Designing a Minibinder Against a Velvet Domain

An arginine stands out on one strand of the target, a Velvet domain-containing protein from Mortierellaceae. A 65-residue minibinder pairs its first strand with that strand and rests a helix on the neighboring surface. All structures and binding effects described here are computed, not measured.

Target: MTFESVGGRIIISQAGGVTSPDSRITVRLVDMSRPEAGGITVSRQVILTGPRGRPFPIEFKILFDSQVYNPEKKYALSARIEEMTGDERLQYISAYHHPLPMNGRTLYGINILVQTIC

Starting binder: GKEAFEIDYPIEKATPELIAAAKAFMYKVAEERGFDIEKAKFEEIVSGDRLRLRLSLYDDEEENQ

The arginine is target R44, which forms salt bridges with binder E6 and D8. Binder positions 2, 4, 6 and 8 make backbone hydrogen bonds to target L48, V46, R44 and V42, respectively, while the helix covers target M1, F3, K61 and L63. Each candidate carries substitutions in the binder and is compared with the reference, the best design so far.

1. What A4R/E6R/L18F/F25L produces is much weaker predicted binding, with no reliable pose. E6R replaces a salt-bridge partner of target R44 with a like charge, a plausible cause. However, the helix residues touching target M1, F3 and L63 change too.

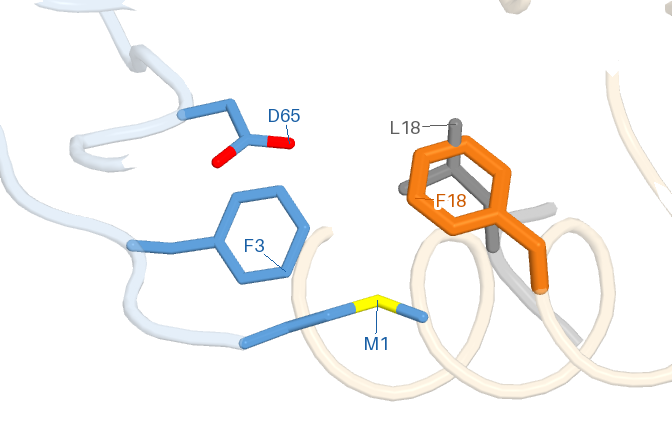
L18F near target M1, F3 and D65, overlaid on the earlier pose, with the old side chain gray, the new one orange and target residues blue. Here and below, any dashes link polar atoms that lie close in one sampled model; the text follows the consensus of the predictions, so the two can differ.

2. In the E3D/E6R/E17S/F25L variant, predicted recognition is far poorer. The binder docks differently: its R6 bonds to the backbone of target I117 and C118, and its L25 meets target I93. Repulsion from target R44 may contribute, although F25L also recurs here.

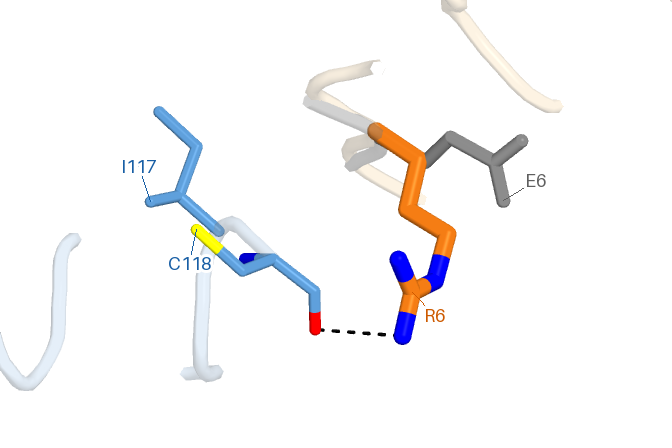
E6R with target I117 and C118, the old binder overlaid on the new pose.

3. For E3A/D8K, the computed binding outlook is strongly negative. No dependable pose emerges. Alanine cannot keep binder E3's hydrogen bond to target Q45, and lysine puts a positive charge where D8 paired with target R44.

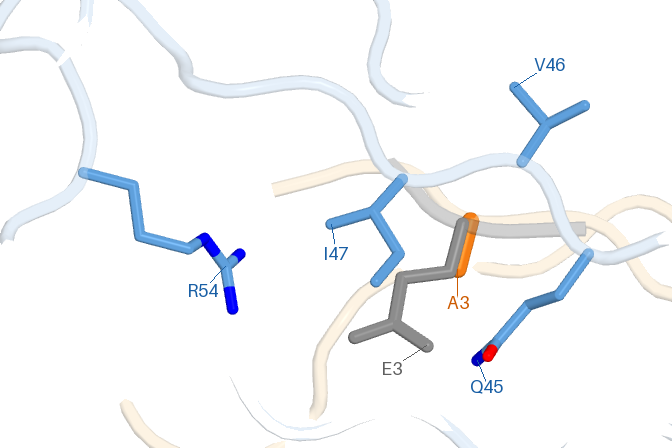
E3A beside target Q45, V46, I47 and R54.

4. G1W/E3Y/Y9R/R52I is predicted to be unfavorable for binding. Binder W1 lies against target L48, Y3 bonds to target R54 instead of Q45, and R9 trades a hydrogen bond and packing with target D65 for a salt bridge. These attractive-looking contacts do not explain the decline, though binder I7 loses touch with target L63.

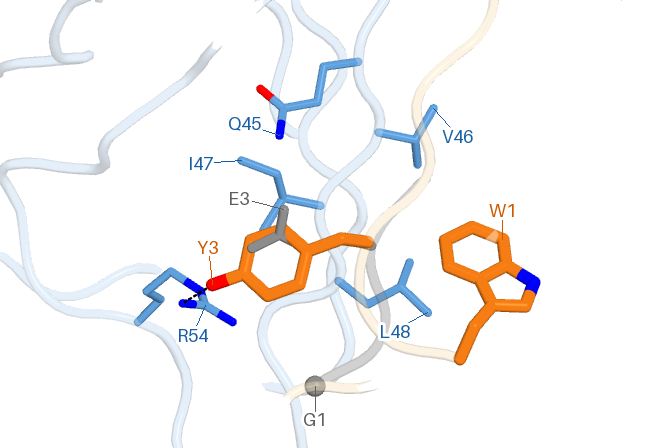
E3Y and G1W with target Q45, V46, I47, L48 and R54.

5. K2E/Y9F/F25L/Y27R yields much weaker predicted binding. The model cannot place the binder with confidence. Phenylalanine lacks the hydroxyl that binder Y9 offers target D65, and leucine presents less surface than F25 to target F3 and L63. Neither effect is isolated.

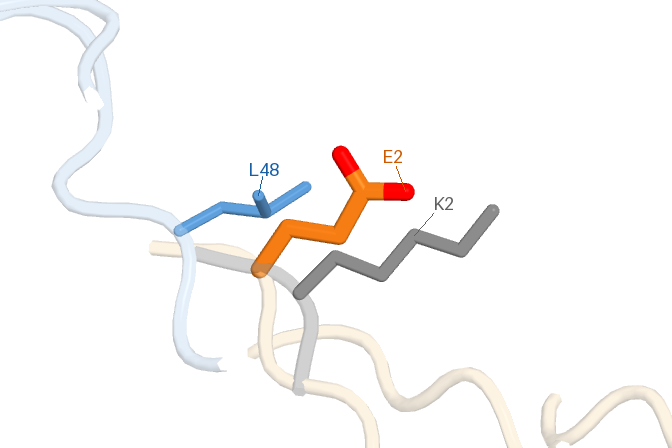
K2E beside target L48.

6. With A4G, predicted recognition is poorer. Glycine keeps the backbone bond to target V46, but binder K2 loses its bond to target L48 and E3 its bond to target Q45. Glycine's flexibility probably loosens the paired strand.

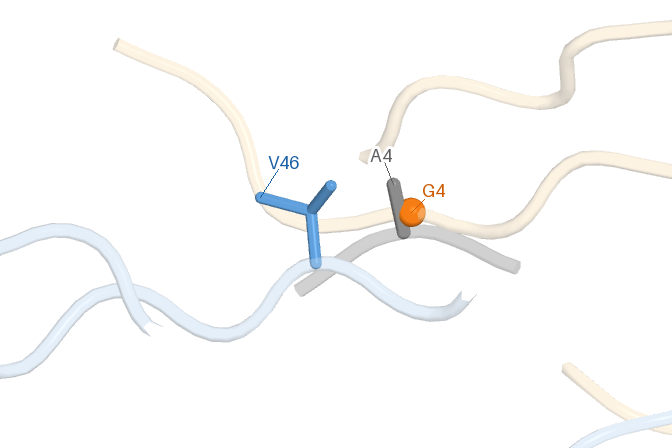
A4G opposite target V46.

7. The computed outlook for K2R/E3L is about neutral, so the reference stays. Binder R2 preserves the contacts with target L48, and L3 still rests on target I47. The lost hydrogen bond to target Q45 therefore seems dispensable here.

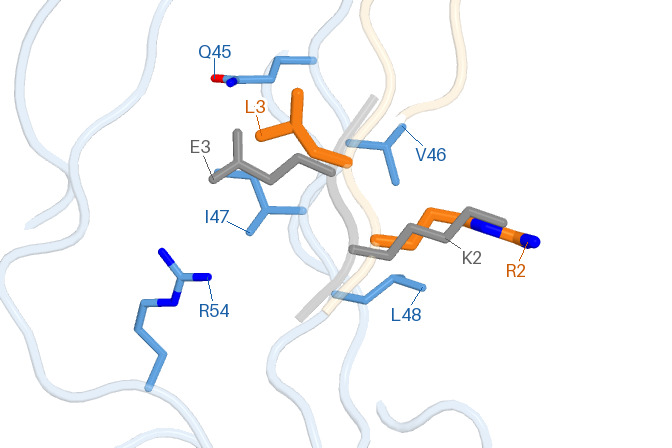
E3L and K2R with target Q45, V46, I47, L48 and R54.

8. G1M/F25Y is favorable for predicted binding and becomes the reference. Methionine packs against target L48, which glycine only grazed. Tyrosine keeps the ring on target F3 and L63 and adds a hydrogen bond to the backbone of target E4. Either substitution could supply the gain.

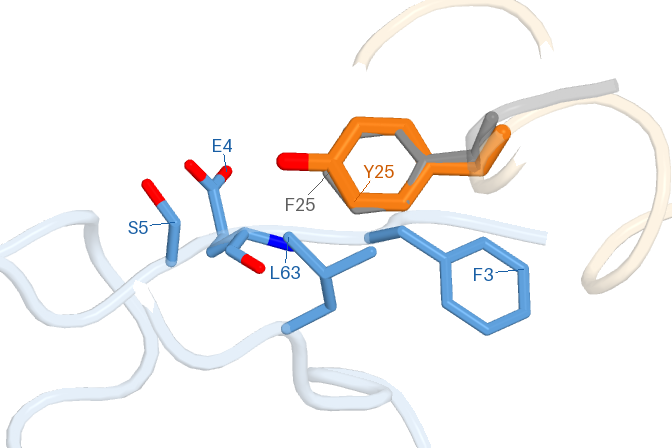
F25Y among target F3, E4, S5 and L63.

9. What A22M produces is tighter predicted binding, and it is carried forward. The longer side chain still meets target F3, perhaps filling the space more fully. Along the binder strand, I7 shifts from target F3 and L63 to F64, while E6 and D8 gain hydrogen bonds to target S43 and Y69.

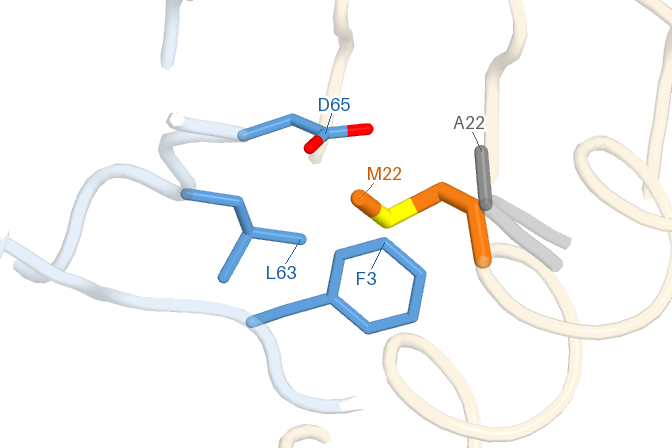
A22M near target F3, L63 and D65.

10. In the E3Y/Y9F/M22A/Y25F variant, modelled recognition is far poorer. Removing two hydroxyls costs the hydrogen bonds to target D65 and E4, although both rings still pack. M22A also reverses a substitution that helped on its own, so several losses probably add up.

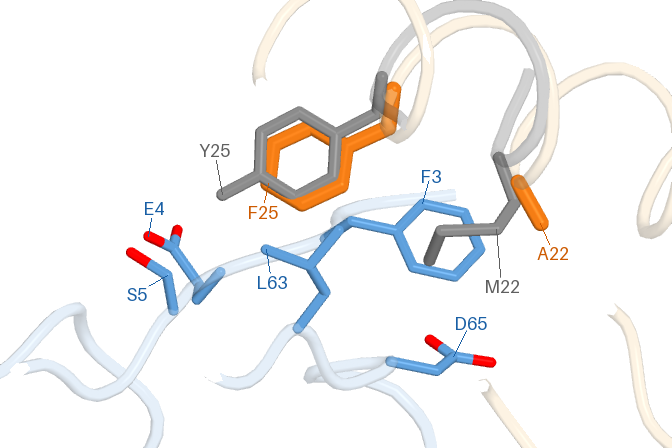
Y25F and M22A with target F3, E4, S5, L63 and D65.

11. For M1Y/E6K/V29I/R50S, the predicted outlook is strongly negative. The binder relocates, with K6 bonding to target I117 and C118, as R6 did in candidate 2. This again suggests that a positive residue is unwelcome opposite target R44, though binder R50's bonds to target T41 and Y69 vanish too.

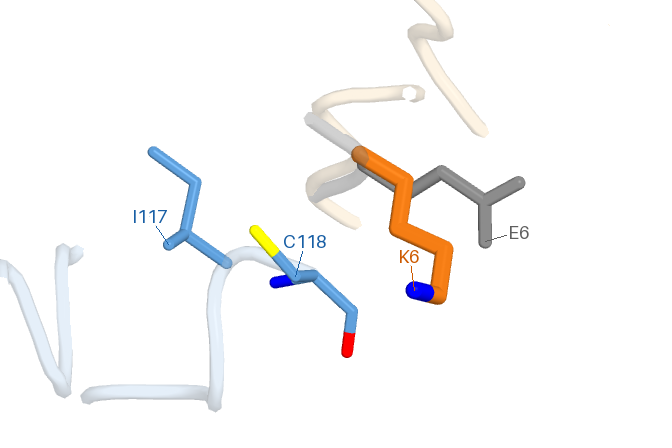
E6K with target I117 and C118, the old binder overlaid on the new pose.

12. F5E/Y9F/R33H/R50W is computed to be highly unfavorable, leaving no trustworthy pose. Glutamate brings charge to where binder F5 lay against target Q45 and the nonpolar L63. The substitutions at binder positions 9 and 50 also remove side chains that made hydrogen bonds.

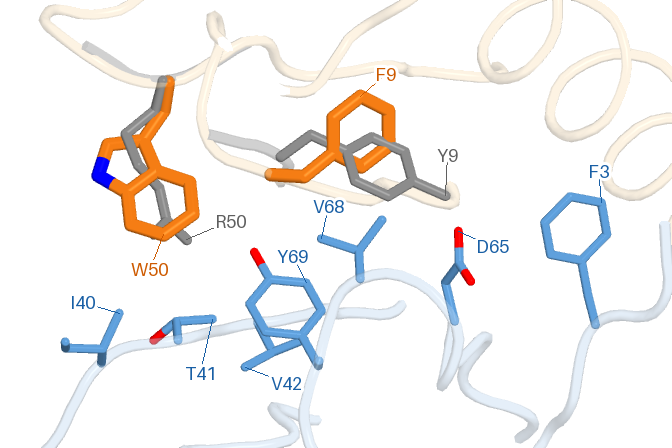
R50W and Y9F overlaid on the earlier pose, near target F3, I40, T41, V42, D65, V68 and Y69.

13. A4Y/D8I/M26Q/D59G gives tighter predicted binding and becomes the reference. Binder Y4 adds packing on target V46, and I8 on target T41 and V42, both keeping their backbone bonds. Tyrosine and isoleucine suit strands, making them the likeliest contributors, though neither is tested alone. Binder Q26 still touches target L63, and position 59 remains without a stable contact.

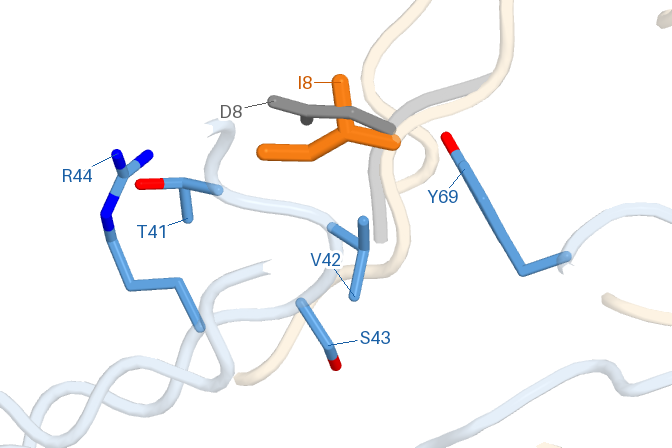
D8I with target T41, V42, S43, R44 and Y69.

14. With F5E/E6Y, predicted recognition is far poorer. No convincing pose is found. The pair removes both the ring against target L63 and the acid that pairs with target R44, so their separate costs are unknown.

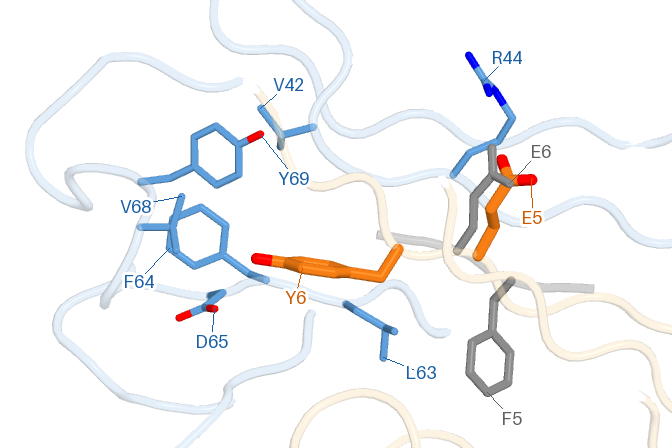
E6Y and F5E overlaid on the earlier pose, near target V42, R44, L63, F64, D65, V68 and Y69.

15. The computed outlook for Y4G/Y9F is strongly negative. Glycine keeps its backbone bond to target V46 but gives up the packing, and binder F9 no longer holds target D65 or V68. Both the strand's middle and its end appear to lose their grip.

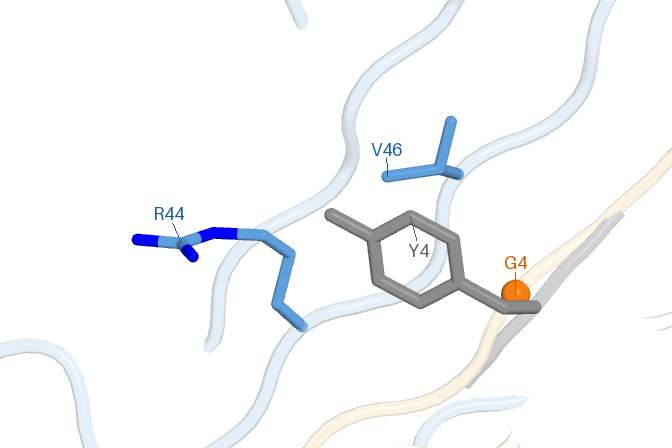
Y4G near target R44 and V46.

16. M22F is unfavorable for predicted binding. The ring reaches target L63 as well as F3, but binder F5 and I7 lose contact with that leucine, and Y25 loses its bond to target E4. A rigid ring probably crowds a space that flexible methionine fits.

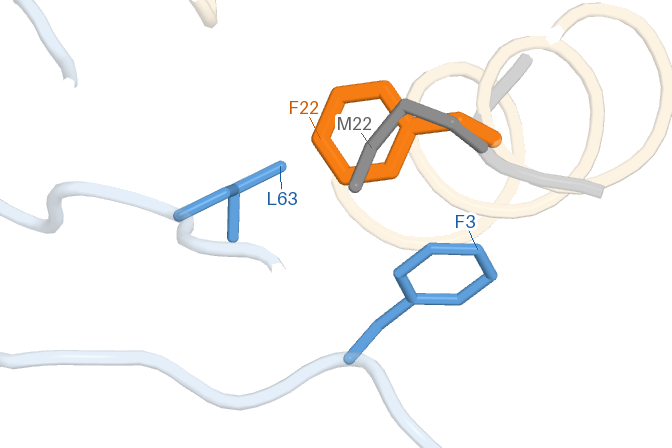
M22F against target F3 and L63.

17. What Y4A/I8D/Y25F/R33K produces is much weaker predicted binding. Binder D8 recovers its salt bridge to target R44, but packing on target T41, V42 and V46 disappears, as does the hydrogen bond to target E4. Binder positions 29 and 33 also release target K61. The restored charge pair evidently does not compensate.

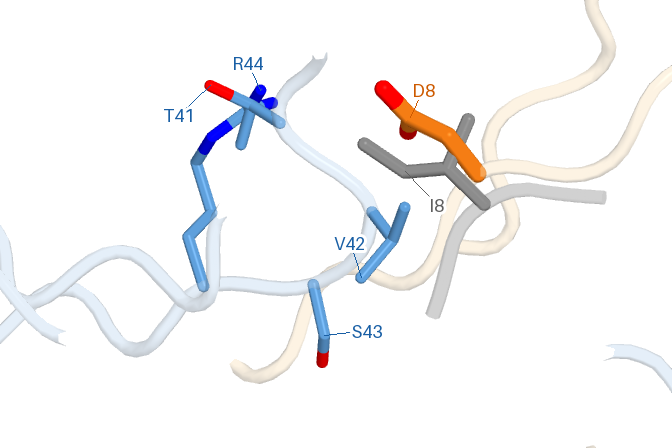
I8D with target T41, V42, S43 and R44.

The best design is candidate 13, which carries G1M/A4Y/D8I/A22M/F25Y/M26Q/D59G. It has a confidently modelled interface and is predicted to bind far better than the starting binder.

Final binder: MKEYFEIIYPIEKATPELIAAMKAYQYKVAEERGFDIEKAKFEEIVSGDRLRLRLSLYGDEEENQ

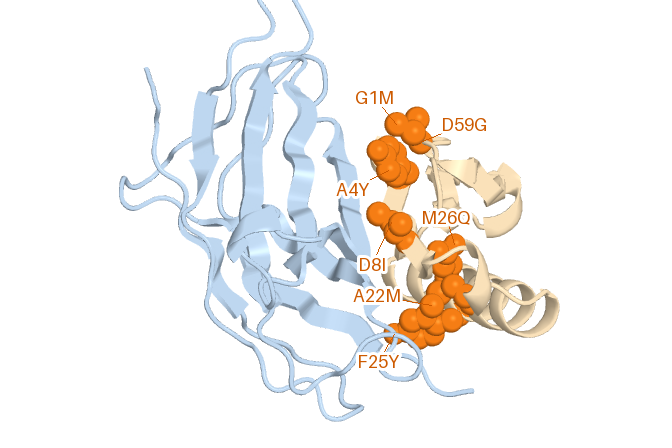
The final complex, with the target pale blue, the binder pale orange and side chains that differ from the start as orange spheres.

The predictions favor a binder strand paired with target V42 through L48, with tyrosine at binder position 4 against target V46 and isoleucine at 8 against target T41 and V42. They favor keeping an acid at 6 for target R44, a nonpolar ring at 5 for target L63 and tyrosine at 9 for target D65, although these positions change only alongside others. On the helix, they favor methionine at 22 against target F3 and tyrosine at 25 to reach the backbone of target E4. Methionine at binder position 1 may help by covering target L48, while positions 2 and 3 tolerate some change.

The clearest things to avoid are glycine at binder position 4 and phenylalanine at 22. Positive charge at 6 or 8, glutamate at 5, phenylalanine at 9 and leucine at 25 are also suspect, since each appears only in combinations predicted to bind much more weakly.